# Fitting an antibody to a strand, a turn and a helix on an acyl-CoA thioesterase

How does an antibody grip a surface whose side chains are largely comfortable in water? This site on an acyl-CoA thioesterase from Hyphomicrobiales combines β-strands, a polar turn and a neighboring helix, with hydrophobic residues scattered among charged ones. Covering a polar group strips away its water, so a binder must supply replacement partners while also matching the shape of the surface.

Target sequence: MTVTTERPSRDAFPAKTIQTLRYNDMDTAGHVNNAVYATLFEAGRVPLLYNPEQEMPPAGCHFSIVRLTINFLAETTWPGEVTIGTAVTRIGNSSADLFQAIFDGDRCCATAENVIVLTDSTTRKSTKLPDHARAWLQTLMLQEQG

Starting antibody Fv: VH: QVQLQESGPGLVKPSETLSLTCTVSGFSLTKYDLHWVRQAPGKGLEWLGVIETSGSAFYNTPFTSRLTISVDTSKNQFSLKLSSVTAADTAVYYCARSGALNFDHWGQGTLVTVSS VL: EIVLTQSPDFQSVTPKEKVTITCRASQSVYTILHWYQQKPDQSPKLLIKHATTLLSGIPSRFSGSGSGTDFTLTINSLEAEDAATYYCQQIGISDYTFGQGTKLEIK

Structure prediction before any mutation:
Amino acid sequence: MTVTTERPSRDAFPAKTIQTLRYNDMDTAGHVNNAVYATLFEAGRVPLLYNPEQEMPPAGCHFSIVRLTINFLAETTWPGEVTIGTAVTRIGNSSADLFQAIFDGDRCCATAENVIVLTDSTTRKSTKLPDHARAWLQTLMLQEQG
Amino acid sequence: QVQLQESGPGLVKPSETLSLTCTVSGFSLTKYDLHWVRQAPGKGLEWLGVIETSGSAFYNTPFTSRLTISVDTSKNQFSLKLSSVTAADTAVYYCARSGALNFDHWGQGTLVTVSS
Amino acid sequence: EIVLTQSPDFQSVTPKEKVTITCRASQSVYTILHWYQQKPDQSPKLLIKHATTLLSGIPSRFSGSGSGTDFTLTINSLEAEDAATYYCQQIGISDYTFGQGTKLEIK
């Protein structure tokens, strides 16, 4: 993990998704349950990967998540909102890497590293990202801070 | 500091295999795709192929039968093997990395001459 | 296969002039087009990414424009150090392609 991804700022992320925390998201200690963070990170990916205006996913395809690594950095509690930042860090032939962070205000509470693969829904095998999908993902690259 | 450095023999005989190594530092091999690009004397740049973070390699069409790119993450190295070389394979060979569909860092290049 | 065609192949230029180099793609590359500078006996250096974004440390006299098939690199007030060969580059579905290059020399 690079220095820019250990404690990222909100401004580094081209895509931000707001989620309202629910009382049922809490564990018995009064903090957001660790398993809920995976659901919050998913909410951040969906608007990018399922975007009809950008033909995402490409016709006849879907995205498979083949790796998700979550780092829990600080606790957060209900009530309130969190912001899920989502960015692309690598674009390959049939795959891309995503970096995500969850913010309570300006405080980074968790980060995630994801690998996504474009999959042909019929053959169920990985398939090449078409040019428009690569162009869309490129607009979502992680920005330098400052 | 991001660095890439090519190494290997500067002279290769026709019909033999050209082998080059790129040693990298200052970045993680799990975060960037690794490429070979060459430039014949007085000519333009020619992309040869890539090895992606997954270990999958993709080659420019004219080279698919002759080119192998591999990675050794324990040594921070990736390599090129080009078989059955001819004089047309004489070039400066560069290694480079990509993350955003462009080559943001390049090695200094190494000249390989194919000659009897 | 996408072919990138640069124009001109060669230009002899005077310092302080405005210089324009074009790159035409055989089919749309959207904004996935990048510009490199290569000085004699050096490796290429990325100048402009994504058609228009100037890399940190590159002088502001360099700019890029275009989308789709027609792209332009502009040097607004040429300096002697800008004598080099310039390449455009795109990534298509499975390959990375460079233009043939544009060599700028100082008169």
């Amino acid at each position: 993990m690079t220095v820019t991804t250990e404690r990222p700022s909100r401004d580094a992320f081209p895509a931000k998704t707001i989620q309202t925390l629910r009382y049922n998201d809490m564990d018995t200690a009064g903090h957001v349950n660790n398993a809920v963070y995976a659901t919050l990170f998913e909410a951040g990916r969906v608007p990018l990967l399922y975007n009809p205006e950008q033909e995402m996913p490409p016709a006849g395809c879907h995205f498979s998540i083949v790796r998700l690594t979550i780092n829990f950095l600080a606790e957060t509690t209900w009530p309130g909102e969190v912001t899920i930042g989502t960015a692309v860090t690598r674009i390959g032939n049939s795959s891309a890497d995503l970096f995500q962070a969850i913010f309570d205000g300006d405080r980074c509470c968790a980060t995630a590293e994801n690998v996504i693969v474009l999959t042909d829904s019929t053959t169920r095998k990985s398939t090449k990202l078409p040019d428009h999908a690569r162009a869309w993902l490129q607009t979502l690259m992680l920005q330098e801070q400052g | 500091q991001v660095q890439l450095q090519e190494s290997g023999p500067g002279l290769v005989k026709p019909s033999e295999t050209l082998s080059l190594t790129c040693t990298v530092s200052g970045f993680s091999l799990t975060k960037y795709d690794l490429h070979w690009v060459r430039q014949a004397p007085g000519k333009g740049l020619e992309w040869l192929g890539v090895i992606e973070t997954s270990g999958s390699a993709f080659y420019n069409t004219p080279f698919t039968s002759r080119l192998t790119i591999s990675v050794d993450t324990s040594k921070n190295q990736f390599s090129l093997k080009l078989s059955s070389v001819t004089a047309a394979d004489t070039a400066v060979y560069y290694c480079a990395r990509s993350g955003a569909l462009n080559f943001d860092h390049w090695g200094q290049g190494t000249l390989v001459t194919v000659s009897s | 296969e996408i072919v990138l065609t640069q124009s001109p192949d060669f230009q002899s230029v005077t310092p302080k002039e405005k210089v324009t180099i074009t790159c035409r793609a055989s089919q749309s590359v959207y904004t996935i087009l990048h510009w490199y500078q290569q000085k004699p006996d050096q490796s290429p250096k990325l100048l402009i990414k994504h058609a228009t974004t100037l890399l940190s440390g590159i002088p502001s006299r360099f700019s890029g424009s275009g989308s789709g098939t027609d792209f332009t690199l502009t040097i607004n007030s040429l300096e002697a150090e800008d004598a080099a060969t310039y390449y455009c580059q795109q990534i298509g579905i499975s390959d990375y392609t460079f233009g043939q290059g544009t060599k700028l020399e100082i008169k």

The prefixes H: and L: mark the antibody's heavy and light chains, and residues without a prefix belong to the target. Numbering is sequential along each chain and follows no antibody scheme. All structures and binding effects here are computed, not measured. Each trial is made from, and compared with, the best design so far, called the reference.

## 1. Changing H:Thr53 and H:Gly99

This trial puts glutamine in place of H:Thr53 and phenylalanine in place of H:Gly99. The threonine lies against Arg90 and hydrogen-bonds to it, while the glycine, in CDR-H3, makes a backbone-to-backbone hydrogen bond with Ile91.

Together the changes are predicted to impair binding severely, and both are dropped. The variant cannot be placed reliably on the target. A ring may crowd the close approach of the backbones, or glutamine may be too long for the Arg90 contact, but the effects cannot be separated.

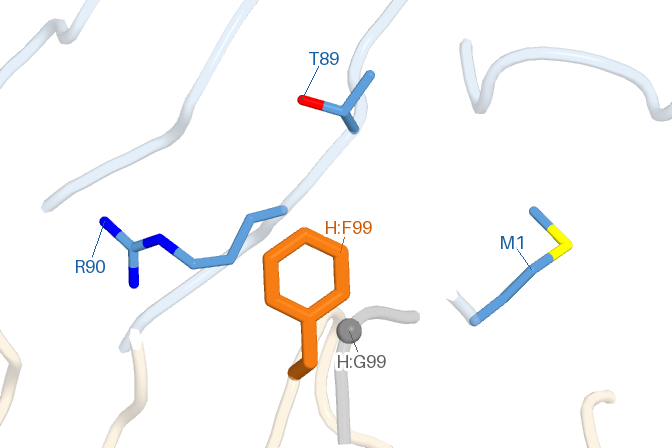
Phenylalanine in place of H:Gly99 near Met1, Thr89 and Arg90, with the old residue gray, the new side chain orange and target residues blue, as in all the close-ups. These views use one predicted model apiece and draw its polar contacts as dashes; some don't hold up in repeat predictions, and the text doesn't count them.

## 2. Changing L:Tyr30

Phenylalanine goes in place of L:Tyr30, which rests against Asp131, His132 and Ala135 on the target helix.

The variant ranks worse and is set aside. Its binding geometry is uncertain, but the only chemical difference is a missing hydroxyl. That group may suit the polar start of the helix, although no specific hydrogen bond in the reference explains the loss.

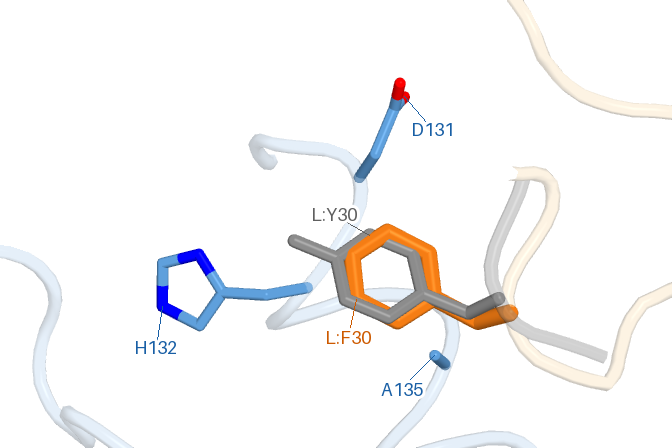
Phenylalanine in place of L:Tyr30, with Asp131, His132 and Ala135.

## 3. Changing H:Ala100

The change is tyrosine in place of H:Ala100, a CDR-H3 residue that touches Met141.

This is expected to reduce affinity, so alanine stays. No dependable model of the complex emerges. Plausibly, a large ring is hard to accommodate right beside the backbone bond from H:Gly99 to the target.

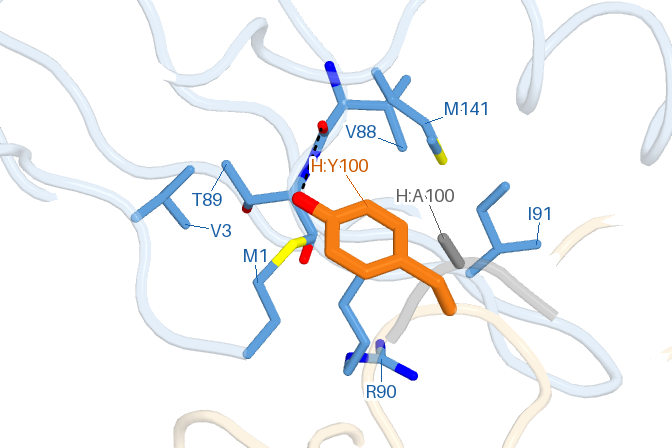
Tyrosine in place of H:Ala100, with target residues including Thr89, Arg90, Ile91 and Met141.

## 4. Changing H:Phe58

Serine goes in place of H:Phe58, which sits in CDR-H2 and leans on Asn93 in the target's turn.

The change is predicted to be harmful and is not kept. The new contacts are unresolved, but serine is probably too small to cover the turn as a broad, flat ring does.

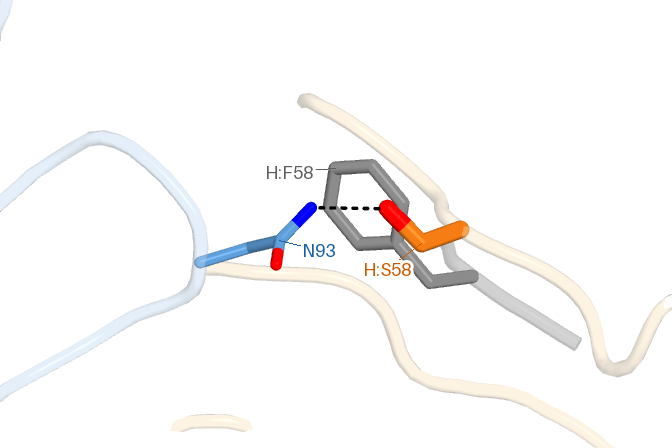
Serine in place of H:Phe58, with Asn93.

## 5. Changing H:Leu101

Here valine stands in place of H:Leu101, which spans strand and helix by touching Ile91, Arg134 and Gln138.

The variant ranks far worse, and leucine is retained. With no trustworthy placement, the reason must be inferred. Valine is also hydrophobic, but it is shorter and branches nearer the backbone, so it may fail to reach the same surface.

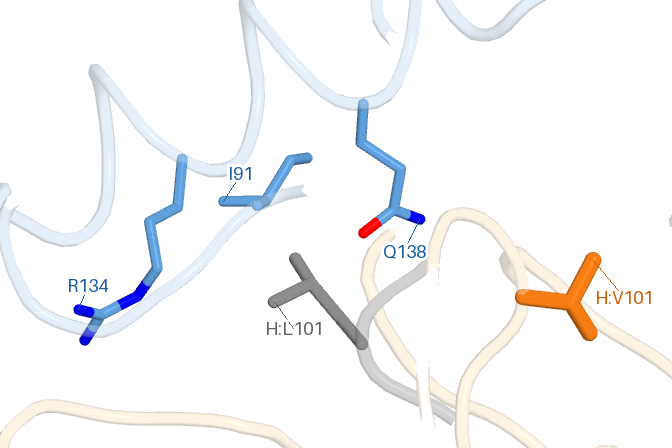
Valine in place of H:Leu101, laid onto the reference pose, with Ile91, Arg134 and Gln138.

## 6. Changing H:Ala100

This trial puts asparagine in place of H:Ala100, the neighbor of Met141.

It is predicted to diminish binding, leaving the reference unchanged. The modelled arrangement is too doubtful to show new contacts. Since asparagine and tyrosine both exceed alanine in size and carry polar groups, limited room or a poor match to methionine could explain both results.

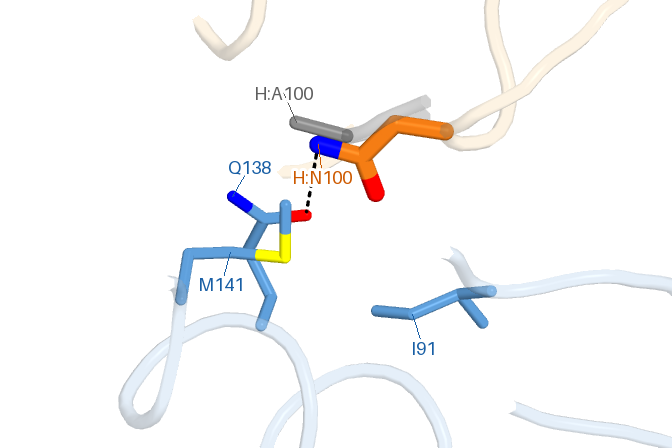
Asparagine in place of H:Ala100, with Ile91, Gln138 and Met141.

## 7. Changing H:Leu101 and L:Ile93

Proline goes in place of H:Leu101, and valine in place of L:Ile93. The leucine contacts Ile91, Arg134 and Gln138. The isoleucine, in CDR-L3, lies against Lys128 and hydrogen-bonds through its backbone to Asp131.

The pair ranks worse and is discarded, with no clear picture of how it would bind. Proline lacks leucine's reach, as valine did at that position, and also restricts the backbone. That is a plausible cause, though the light-chain change has an unknown share in the result.

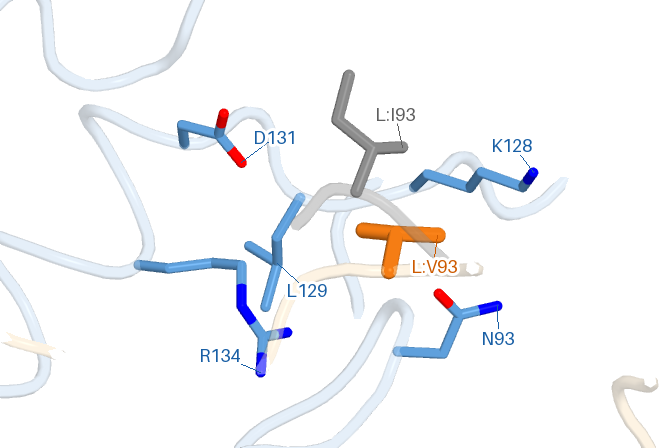
Valine in place of L:Ile93, with Asn93, Lys128, Leu129, Asp131 and Arg134.

## 8. Changing H:Lys31

The change is tryptophan in place of H:Lys31, which forms a salt bridge from CDR-H1 to Glu113.

This is expected to reduce affinity sharply, and lysine stays. Where the ring would settle is unclear. A neutral indole cannot pair with the glutamate's charge, which probably matters, and its bulk may add to the cost.

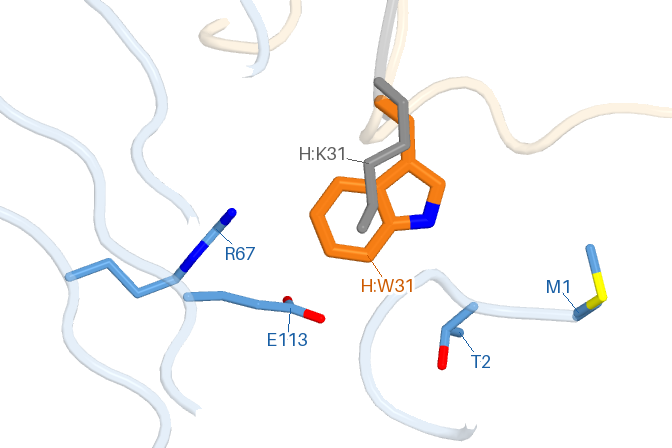
Tryptophan in place of H:Lys31, with Met1, Thr2, Arg67 and Glu113.

## 9. Changing L:Ile32

Glutamine goes in place of L:Ile32, which meets the helix at Arg134, Ala135 and Gln138.

The change is predicted to impair binding and is dropped. No reliable structure supports an explanation. However, arginine and glutamine have hydrocarbon stems, and with Ala135 these may form a patch that suits isoleucine better than a flexible amide.

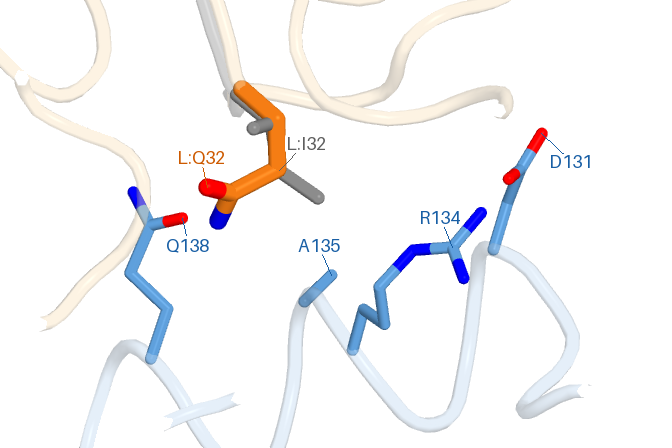
Glutamine in place of L:Ile32, laid onto the reference pose, with Asp131, Arg134, Ala135 and Gln138.

## 10. Changing H:Asp33

This trial puts serine in place of H:Asp33, which nestles against Arg90 and forms a salt bridge with it.

The variant ranks far worse, so the starting design remains the reference. Its position on the target is poorly defined. Serine is shorter and uncharged, and it probably leaves the arginine partly covered without a countercharge.

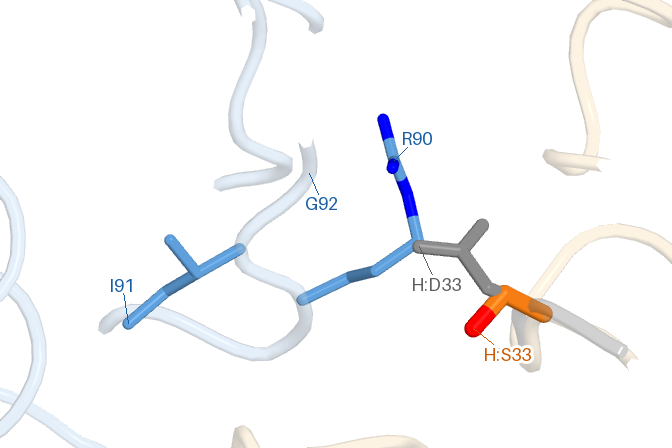
Serine in place of H:Asp33, laid onto the reference pose, with Arg90, Ile91 and Gly92.

## 11. Changing H:Val50 and L:Ile93

Glutamate goes in place of H:Val50, and serine in place of L:Ile93. The valine has no consistent contact with the target, while the isoleucine touches Lys128 and bonds through its backbone to Asp131.

The pair is predicted to boost binding greatly, and both changes enter the reference. H:Glu50 now hydrogen-bonds to Asn93, and the L:Ser93 side chain to Asp131. The unchanged H:Glu52, already bonded to the backbone of Asn93, gains hydrogen bonds to Ser95 and to the backbone and side chain of Ser94. Meanwhile, L:Ile32 loses contact with Gln138. Better pairing of the target's polar groups probably underlies the gain, but neither change can be credited alone.

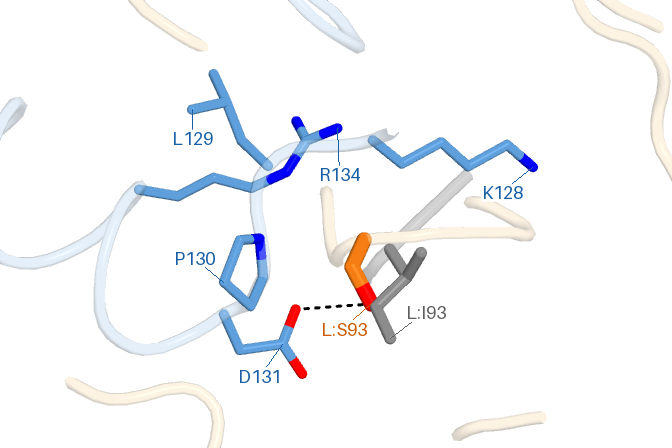
Serine in place of L:Ile93, with Lys128, Leu129, Pro130, Asp131 and Arg134.

## 12. Changing H:Phe58

The change is tryptophan in place of H:Phe58, which in the current reference touches Asn93 and Lys128.

It is expected to enhance affinity and is carried forward. The indole keeps those contacts and extends to Ser94 and Thr127, while H:Glu50 settles against Asn93 and H:Glu52 against Ser94. Taken with the serine of trial 4, this suggests that the position rewards a broad aromatic surface, able to span both target loops.

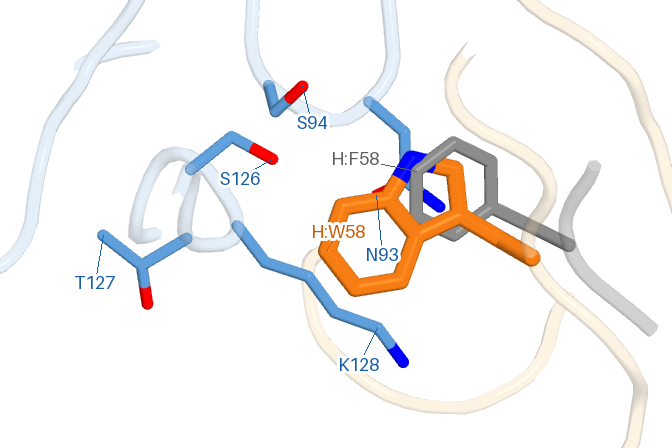
Tryptophan in place of H:Phe58, with Asn93, Ser94, Ser126, Thr127 and Lys128.

## 13. Changing H:Ser54

Isoleucine goes in place of H:Ser54, a CDR-H2 residue with no persistent target contact.

The change is predicted to improve binding and joins the reference. Isoleucine reaches Ser95 and Val117 on the target's strands. The likely benefit is a wider interface, in which a branched hydrocarbon shields the valine from water.

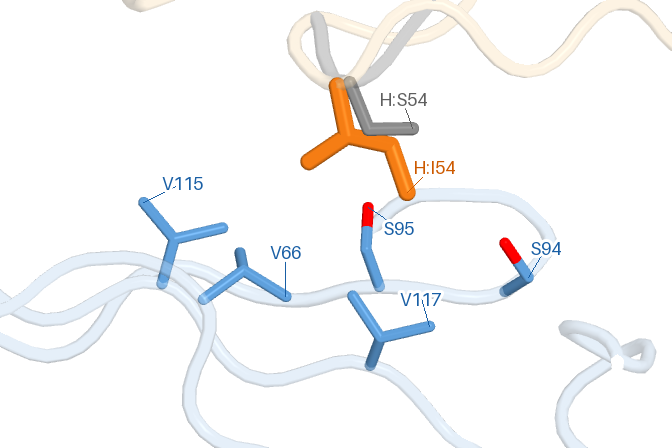
Isoleucine in place of H:Ser54, with Val66, Ser94, Ser95, Val115 and Val117.

## 14. Changing H:Glu52 and L:Tyr30

This trial puts aspartate in place of H:Glu52 and lysine in place of L:Tyr30. The glutamate hydrogen-bonds to the backbone of Asn93, Ser94 and Ser95 and to the serine hydroxyls. The tyrosine covers Asp131, His132 and Ala135.

The variant ranks far worse, and neither change is kept. Aspartate only grazes Arg90, Ser94 and Ser95, and lysine retains just Ala135. Elsewhere, H:Ile54 loses Ser95, H:Ala100 loses Met141, and H:Leu101 trades Arg134 for Gln138. A new salt bridge from L:Asp95 to Lys128 and a hydrogen bond from the L:Ile91 backbone to Arg134 do not compensate.

Aspartate keeps the charge but is one methylene shorter, apparently too short to engage the turn. Losing the tyrosine may also hurt, as in trial 2, so the blame cannot be assigned to either change alone.

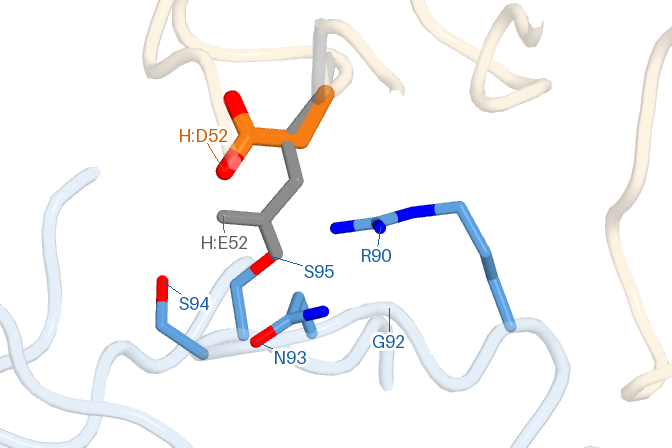
Aspartate in place of H:Glu52, with Arg90, Gly92, Asn93, Ser94 and Ser95.

## 15. Changing H:Ala100

Glycine goes in place of H:Ala100, removing the methyl group beside Met141.

The change is predicted to be harmless, ranking about the same, and the reference keeps alanine. Glycine makes only faint contact with Met141, so that contact seems to contribute little. Alongside the tyrosine and asparagine results, this suggests that being small is what matters here.

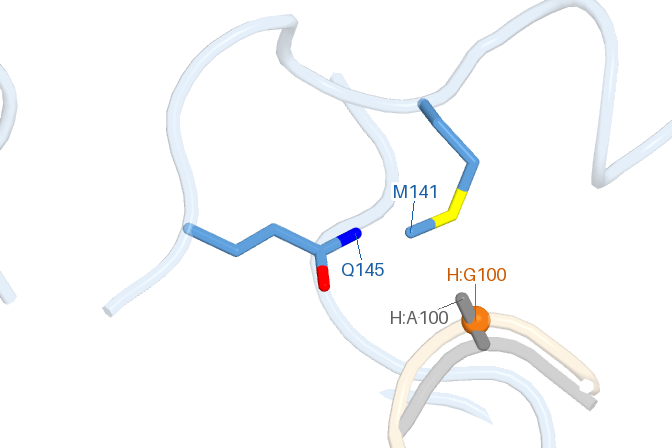
Glycine in place of H:Ala100, with Met141 and Gln145.

## The resulting design and what the target favors

The best design is the one from trial 13, which ranks far better than the start. It carries glutamate in place of H:Val50, isoleucine in place of H:Ser54, tryptophan in place of H:Phe58 and serine in place of L:Ile93, and its interface is predicted with confidence.

Final antibody Fv: VH: QVQLQESGPGLVKPSETLSLTCTVSGFSLTKYDLHWVRQAPGKGLEWLGEIETIGSAWYNTPFTSRLTISVDTSKNQFSLKLSSVTAADTAVYYCARSGALNFDHWGQGTLVTVSS VL: EIVLTQSPDFQSVTPKEKVTITCRASQSVYTILHWYQQKPDQSPKLLIKHATTLLSGIPSRFSGSGSGTDFTLTINSLEAEDAATYYCQQIGSSDYTFGQGTKLEIK

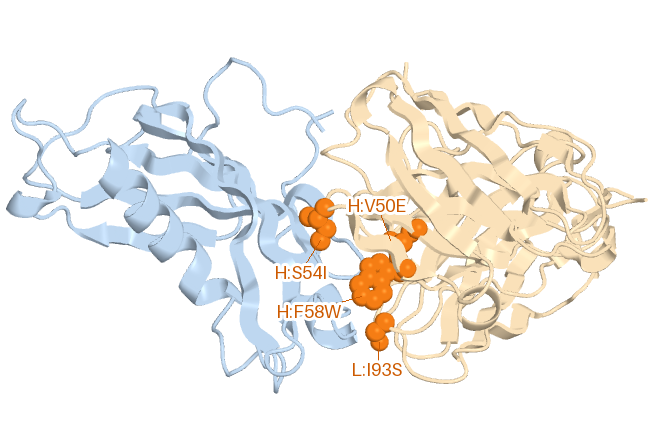
The whole final complex, with the target pale blue, the antibody pale orange and the side chains that differ from the start as orange spheres.

Along the strands, the predictions favor complementary charges, with H:Lys31 facing Glu113 and H:Asp33 facing Arg90. At the turn, they favor hydrogen-bonding side chains with enough reach, as H:Glu52 has for Asn93 through Ser95. H:Glu50 and L:Ser93, supported only as a pair, provide partners for Asn93 and Asp131.

Around these polar contacts, the predictions favor a large aromatic at H:Trp58, branched hydrophobic side chains at H:Ile54 and L:Ile32, the full length of H:Leu101, and the hydroxyl-bearing ring of L:Tyr30. Where CDR-H3 approaches the target backbone, they favor alanine or glycine at the H:Ala100 position. H:Gly99 and H:Thr53, changed only together, are best left to bond with Ile91 and Arg90.

The changes to avoid, by these predictions, are those that remove either salt bridge, crowd CDR-H3, put a polar side chain in place of L:Ile32, or shorten the residues that span neighboring parts of the target, even when the replacement looks chemically similar.